# A minibinder against PTS transporter subunit EIIA

The target is the bacterial PTS transporter subunit EIIA.

Target sequence: MRLSDLFSDENIELDFPPAEKEKLLEEIIKDLDSKALIKDYDLTLQHVIEREKVMSTGIGNGVAIPHAYSDGVNQLVAGFFRTSHGVDFSAVDGKAVDLIFIILGPKENRRDHIKILAKISRLLHHEEFREGLRKAPTPKAVFDVFKRFGDR

Starting binder sequence: SRKEEIKKEIEIIMREMRKLATDEAYQILLEELEEFKEEVVKANNEKSLLMFLKFLKFTHELFKEYYKMEKAKEEQQ

The two are predicted to dock like this:
């Protein structure tokens, strides 16, 4: 499965304004819902917040990977959000987060869910990938970074 | 050392996840995670090891949820 297959300009947002974690997650789900990627806004948001409370998804180097199983979506949904401000995710290295990948899916997609999380996490270990995402001036440029690093 | 302590914790979690991967699809996912682990361990960078450990902790929770669901299905048969 190619990373670029999960993304389009509908689920790539740059300069995303919220500066606080719970507001950010709320606005992320609202954004995806406005693009018809969410079936049930309240249920999806509930599941993401509950999952994040169990264990923070801030993995370091300015990256978080919020995720949830939710029947509030009909299929696997991904989104990439680059924030305008560093956001405190209680990340393992204490650094504020500016790169967010969100992964949502019904429980029947749980294998694909884990596979995508692993692929994204593996790419995010590489500084070149993170810096490519930070320097991209448009969602199209982000998509090109996904193709260059993630479709191999 | 701190890097060695992190590597030890990674190995413990990988061993626990191996016990939970009871179907072929999850065994294949675990093989992919082992490859990822080997890359991170070979690089031997503390930040990369911590990043991987955090990722591994929440993936372990997902494996536990899978195991509970499979156990519940077996009890219904």
């Amino acid at each position: 499965m190619r990373l670029s297959d999960l993304f389009s300009d509908e689920n790539i947002e740059l300069d995303f304004p919220p500066a606080e974690k719970e507001k950010l997650l709320e606005e992320i789900i609202k954004d995806l819902d406005s693009k018809a990627l969410i079936k049930d806004y309240d249920l999806t948001l509930q599941h993401v917040i509950e999952r994040e409370k169990v264990m923070s998804t801030g993995i370091g180097n300015g990256v978080a990977i919020p995720h949830a199983y939710s029947d509030g979506v009909n299929q696997l949904v991904a989104g990439f959000f680059r924030t305008s401000h560093g956001v405190d995710f209680s990340a393992v290295d204490g650094k504020a987060v500016d790169l967010i990948f969100i992964i949502l899916g019904p429980k029947e997609n749980r294998r694909d869910h884990i596979k995508i999380l692993a692929k994204i996490s593996r790419l995010l270990h590489h500084e070149e990938f993170r810096e490519g995402l930070r320097k991209a001036p448009t969602p199209k440029a982000v998509f090109d970074v996904f193709k260059r690093f993630g479709d191999r | 050392s701190r890097k060695e302590e992190i590597k030890k914790e990674i190995e413990i979690i990988m061993r626990e996840m191996r016990k939970l991967a009871t179907d072929e699809a999850y065994q294949i996912l675990l093989e992919e995670l082992e490859e990822f682990k080997e890359e991170v361990v070979k690089a031997n960078n503390e930040k990369s090891l911590l990043m991987f450990l955090k990722f591994l902790k929440f993936t372990h929770e997902l494996f536990k949820e899978y195991y509970k669901m499979e156990k519940a299905k077996e009890e219904q048969q």

All structures here are models, and every statement about binding is a prediction from a modeled interface, not a measurement.

## The margins of the interface

The first variant changes the binder's isoleucine 28 to glutamate, and predicted binding is essentially unchanged. Neither side chain makes a lasting contact with the target from this spot on helix 2, so the new charge has no evident partner. The starting design remains the baseline, the best design so far.

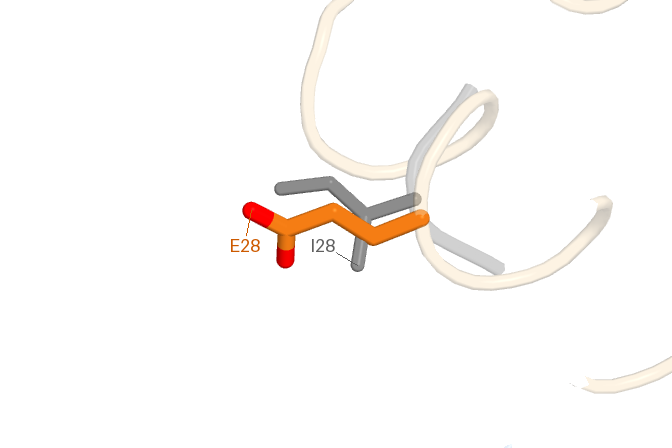
Isoleucine 28 to glutamate, with the old side chain gray and the new one orange; target residues, blue in these close-ups, are too distant to appear here. Throughout, dashed lines are the polar contacts of just the one model drawn; only those that persist from model to model count as bonds in the text.

Changing serine 48 to glutamate, on binder helix 3, lowers predicted affinity. Both residues make a backbone hydrogen bond with the target's His125, so the contacts do not explain the loss. Ser48 stays for now.

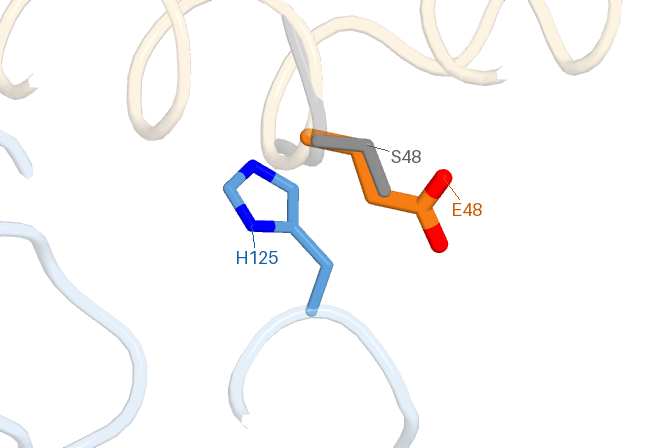
Serine 48 to glutamate, beside target His125.

## The basic patch and its surroundings

With methionine 69 changed to glutamate, computed binding goes up. Met69, toward the end of helix 3, rests against the target's Lys107 and Arg110 but cannot balance their positive charges. Glu69 forms salt bridges with both, which probably explains the gain. This variant becomes the baseline.

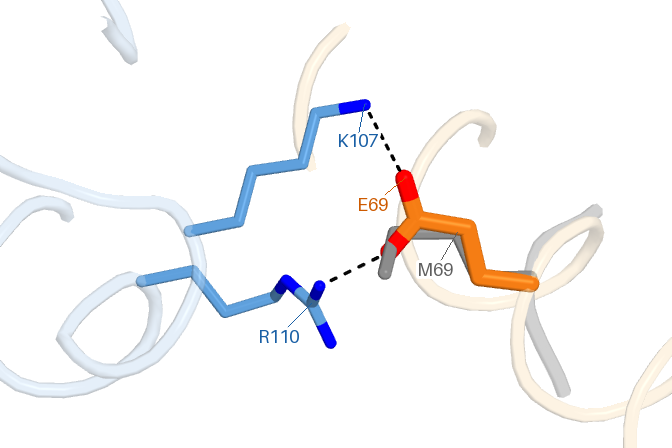
Methionine 69 to glutamate, with target Lys107 and Arg110.

The next variant combines serine 48 to glutamate with tyrosine 66 to arginine, and predicted affinity rises. Glu48 keeps the backbone hydrogen bond and now also leans on target His125. Arg66 lies against target Arg110, as the tyrosine did, and binder Glu69 adds close contact with target Lys107.

Glu48 was unfavorable alone, which makes it tempting to credit Arg66. However, that test preceded Glu69, and Arg66 is never tried separately. Both substitutions enter the baseline.

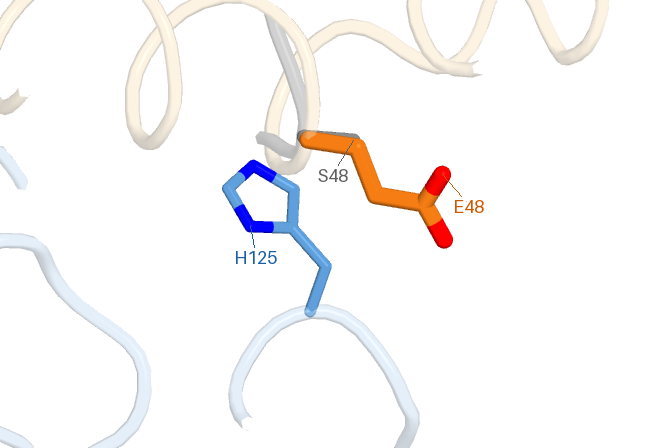
Serine 48 to glutamate, shown with target His125.

Leucine 20 to methionine leaves computed binding about level. This exchange of similar hydrophobic residues is on helix 1, and neither engages the target consistently. The baseline keeps Leu20.

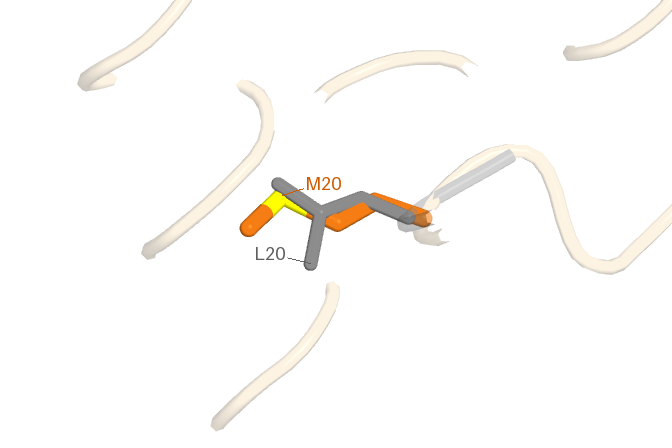
Leucine 20 to methionine, with no target residue near enough to draw.

Together, leucine 29 to tyrosine and glutamate 69 to glutamine are expected to reduce affinity sharply. The variant cannot be placed reliably on the target, so only the old contacts offer clues. Leu29 sits against the target's Ile114 and Lys115, where a tyrosine may be too bulky. Neutral glutamine cannot reproduce the salt bridges of Glu69. Either change could be responsible, and neither is kept.

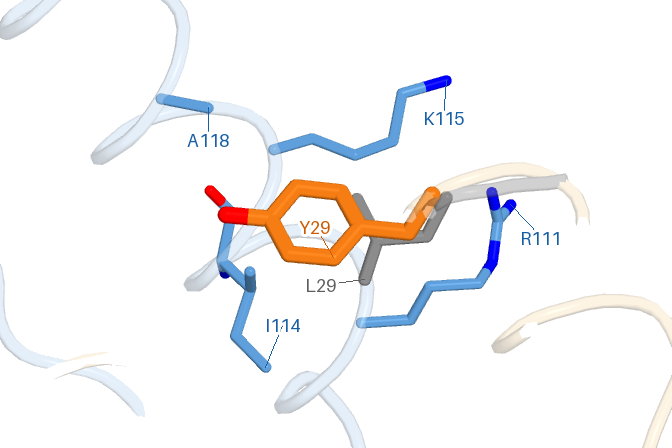
Leucine 29 to tyrosine, overlaid on the earlier design's pose, with target Arg111, Ile114, Lys115 and Ala118.

## The Thr57 loop and the surface beside it

When lysine 54 goes to alanine and phenylalanine 58 to asparagine, predicted affinity hardly moves. Ala54 still touches the target's Ile59 and Val92, but loses the lysine's contact with Met55 and its hydrogen bond to the Ser56 backbone. Asn58 gives up the ring's contact with target Ile59, stays against Thr57 and His67, and hydrogen-bonds to Arg51 and that same Ser56 backbone.

Binder Glu65 also loses its salt bridge to target Arg51, while binder Leu50, Met51 and Glu61 gain contacts. Gains and losses may simply cancel. The baseline stands.

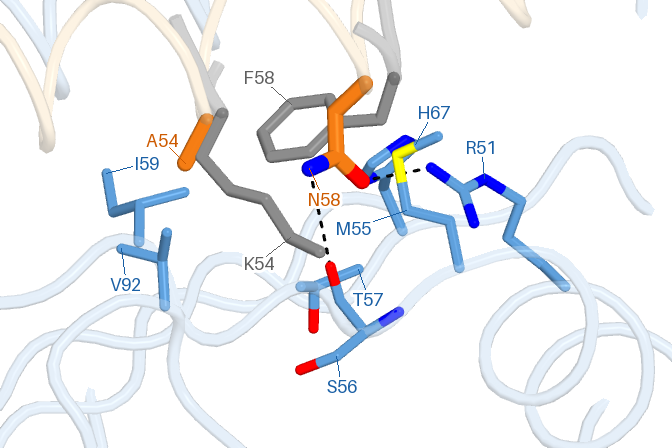
Phenylalanine 58 to asparagine and lysine 54 to alanine, with target residues including Arg51, Ser56, Thr57, His67 and Val92.

Pairing phenylalanine 36 to tyrosine with leucine 50 to isoleucine makes computed binding go down steeply. No trustworthy bound arrangement emerges. In the baseline, Phe36 covers the target's Ser121, Arg122 and His125, and Leu50 meets its Val92. Isoleucine branches nearer the backbone than leucine and suits a helix less well, but this pair cannot show which substitution is at fault. Both are dropped.

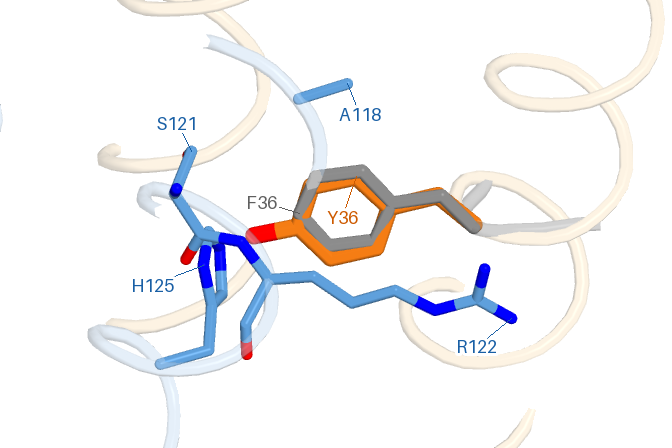
Phenylalanine 36 to tyrosine, superimposed on the earlier design's pose, with target Ala118, Ser121, Arg122 and His125.

Predicted binding is improved by lysine 47 to serine together with phenylalanine 58 to leucine. Lys47 sits near the target's Lys95, an unfavorable pairing of positive charges. Ser47 removes it and hydrogen-bonds to target Asn61. Leu58 keeps the contacts with target Thr57 and His67 and exchanges Ile59 for Met55 and Ile65, so this hydrophobic site does not appear to need a ring.

Nearby, binder Leu50, Met51 and Glu61 gain contacts, while Glu48 and Lys54 lose some. Charge relief and a better fit are both plausible causes, and the pair is carried forward as the new baseline.

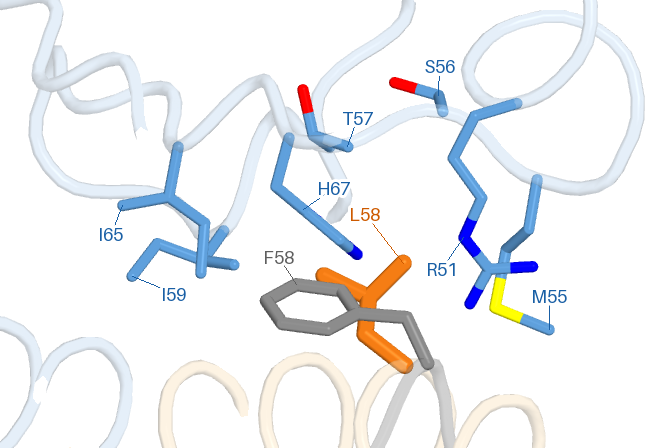
Phenylalanine 58 to leucine, among target residues including Met55, Thr57, Ile59, Ile65 and His67.

## The target helix around Ser121 and His125

Valine 40 to alanine with methionine 51 to tryptophan causes a large fall in predicted affinity. Val40 only grazes target His125, and Ala40 loses that touch. Met51 is far more involved, reaching between the target's loop residues Ile59, Asn61 and Val63 and its helical Leu124 and His125.

Trp51 adds hydrogen bonds to target Ser121 but loses Val63. The hydrogen bonds of binder Ser47 and Glu48 disappear, as does the contact of Phe36 with target His125. The large ring may be displacing its neighbors, and even a new salt bridge from binder Glu32 to target Lys115 does not compensate. The baseline is retained.

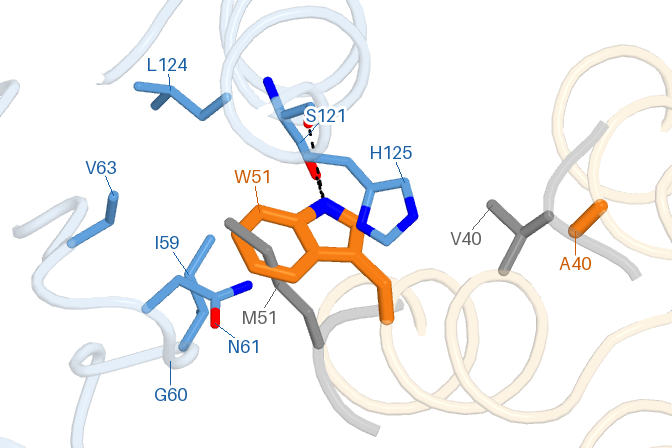
Methionine 51 to tryptophan and valine 40 to alanine, with target residues including Ile59, Val63, Ser121, Leu124 and His125.

For phenylalanine 36 to glutamate plus glutamate 61 to serine, predicted affinity decreases greatly. Glu36 stays against target Arg122 and hydrogen-bonds to His125, but no longer covers Ser121. Ser61 trades contact with target Met55 for a hydrogen bond to Arg51, while binder Glu65 loses its salt bridge to that arginine and Glu48 its backbone bond to target His125. The new polar contacts seem a poor exchange, and the variant is set aside.

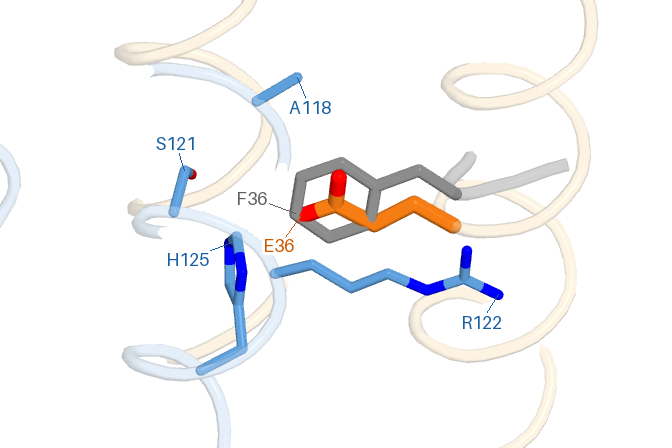
Phenylalanine 36 to glutamate, facing target Ala118, Ser121, Arg122 and His125.

Computed binding goes far down with phenylalanine 55 to alanine and glutamate 61 to lysine. Phe55 lies on the target's Leu117, Ala118 and Ser121, a largely nonpolar stretch of helix. Ala55 merely brushes target Ile59 and Ser121, probably leaving a gap. Lys61 reverses a charge and contacts target Val54 instead of Met55. Losing the ring is the likelier cause, though it is not isolated. Neither substitution is adopted.

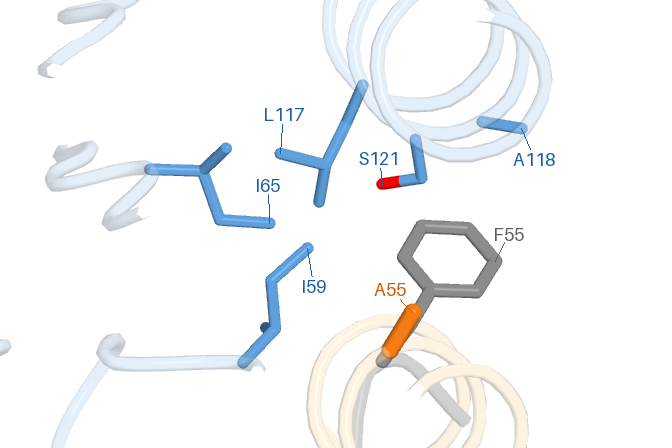
Phenylalanine 55 to alanine, with target Ile59, Ile65, Leu117, Ala118 and Ser121.

A variant carrying glutamate 35 to arginine and methionine 51 to isoleucine is expected to reduce affinity. Position 35 makes only glancing contact with target Arg122 either way, although it now presents a like charge. Ile51 still meets the target loop at Ile59, Gly60 and Asn61 but loses Val63, Leu124 and His125, suggesting that it is too short to span the site. The hydrogen bonds of binder Ser47 and Glu48 are lost again, and the baseline holds.

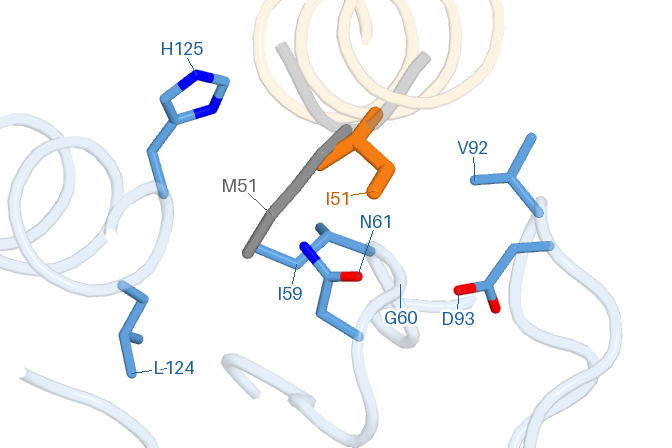
Methionine 51 to isoleucine, with target residues including Ile59, Gly60, Asn61, Leu124 and His125.

Phenylalanine 36 to tyrosine, this time alone, leaves predicted binding much the same. The ring keeps its place over the target's Ser121, Arg122 and His125, and the tyrosine adds hydrogen bonds there. These may only repay the cost of removing its hydroxyl from water. The result shifts suspicion for the earlier paired loss toward Ile50, although the baseline has changed since then. Phe36 stays.

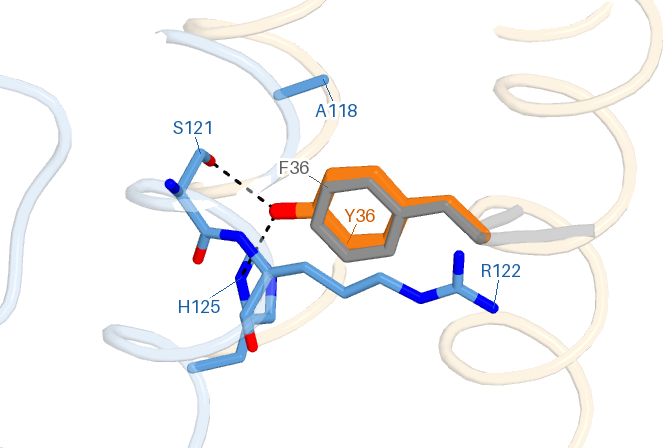
Phenylalanine 36 to tyrosine, against target Ala118, Ser121, Arg122 and His125.

Predicted affinity falls markedly when tyrosine 26 becomes glutamine and methionine 51 becomes alanine. Tyr26 lies against the target's Arg110 and Ile114, whereas Gln26 finds no stable partner. Ala51 retains only faint contact with target Ile59 and His125. Two separate patches thus lose coverage, and a salt bridge gained between binder Asp23 and target Arg111 does not make up for them. The variant is discarded.

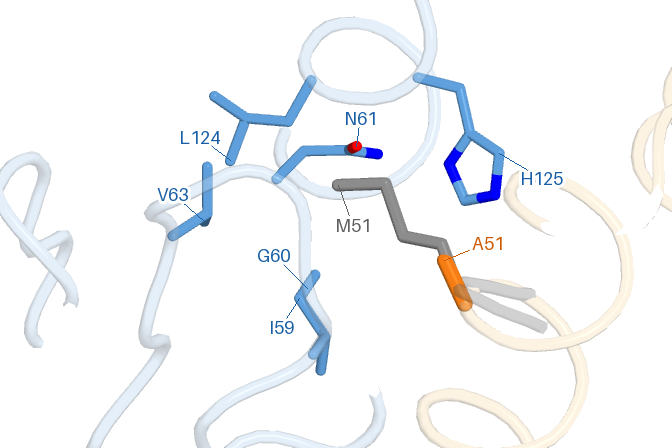
Methionine 51 to alanine, with target residues including Ile59, Val63, Leu124 and His125.

## The His67 strand and the flanking sites

With phenylalanine 36 to aspartate and leucine 58 to asparagine, predicted binding is strongly reduced. Asp36 forms a salt bridge with target Arg122, but leaves Ser121 and His125, and binder Glu39 loses its own bridge to that arginine. Asn58 again hydrogen-bonds to target Arg51 and the Ser56 backbone, while giving up Met55 and Ile65.

Because Asn58 was tolerated earlier alongside Ala54, the missing ring at 36 is the stronger suspect, though that earlier comparison was with Phe58. The baseline is unchanged.

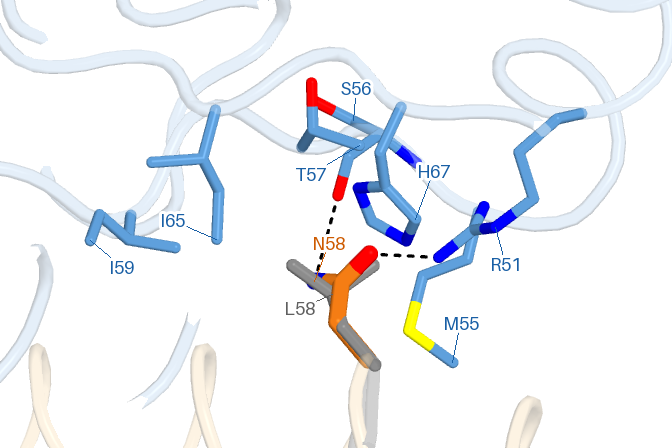
Leucine 58 to asparagine, with target residues including Arg51, Met55, Ser56, Thr57, Ile65 and His67.

Combining phenylalanine 36 to isoleucine with leucine 58 to asparagine also brings a steep decrease in predicted affinity. The binder adopts a different pose, with Ile36 on the target's Ala118 and Ser121, and Asn58 away from His67, beside Val92. Hydrophobicity alone may not replace the flat ring at 36, but the shifted pose and the paired substitution make that uncertain. Neither is carried forward.

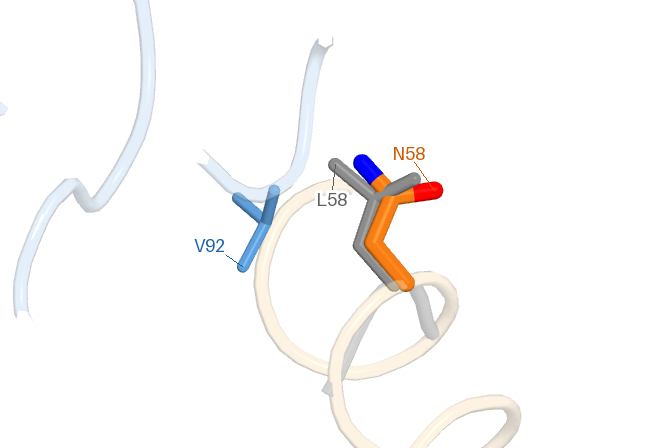
Leucine 58 to asparagine, with the old binder laid onto the new pose and target Val92 drawn.

Changing methionine 51 to leucine and leucine 62 to lysine sends computed binding down sharply. The modeled pose shifts here too. Leu51 keeps only target His125 among the methionine's partners. Leu62 had rested on the target's His67, Tyr69 and Ile114, while Lys62 ends up at Met55. A charged side chain probably suits that aromatic and aliphatic surface poorly, and a branched one may fit badly at 51. The baseline is kept.

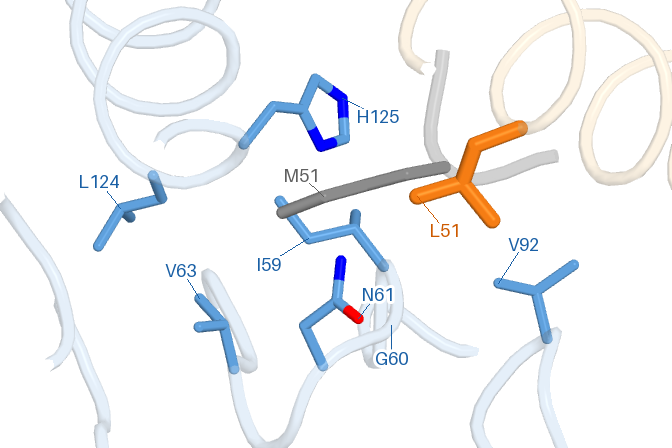
Methionine 51 to leucine, with target residues including Ile59, Asn61, Val63, Leu124 and His125.

## What the target asks of a binder

The best design is the baseline established by Ser47 and Leu58, which also carries Glu48, Arg66 and Glu69. Its predicted affinity is far above that of the starting design, and its interface is modeled with confidence.

Final binder sequence: SRKEEIKKEIEIIMREMRKLATDEAYQILLEELEEFKEEVVKANNESELLMFLKFLKLTHELFKERYKEEKAKEEQQ

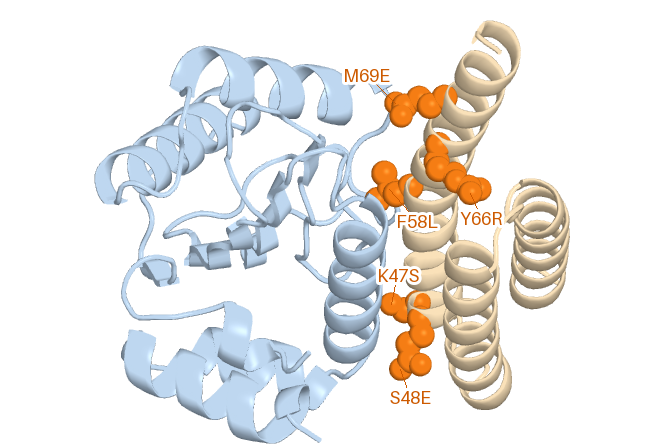
The final complex, with the target pale blue, the binder pale orange and side chains that differ from the start as orange spheres.

The predictions favor a hydrophobic center on binder helix 3. Flexible, unbranched Met51 spans the target's Ile59 loop and His125, Phe55 covers Leu117 and Ala118, Leu58 meets Thr57 and Ile65, and Leu62 lies on Tyr69 and Ile114. On helix 2, they favor an aromatic ring at 36, either phenylalanine or tyrosine, with Tyr26 and Leu29 beside target Ile114.

Around the edge, they favor acidic residues facing the target's positive charges, most clearly Glu69 at Lys107 and Arg110. Binder Glu39 and Glu65 pair similarly with target Arg122 and Arg51. Small, neutral Ser47 avoids repulsion from target Lys95, while the changes tried at 20 and 28 matter little.

The predictions disfavor removing the rings at 26, 36 or 55, replacing Met51, enlarging Leu29, putting isoleucine at 50, charging position 62 or neutralizing Glu69. Each warning comes from paired substitutions, with the most repeated evidence at 36 and 51. In these models, an added hydrogen bond or salt bridge seldom makes up for the loss of a well-fitted hydrophobic side chain.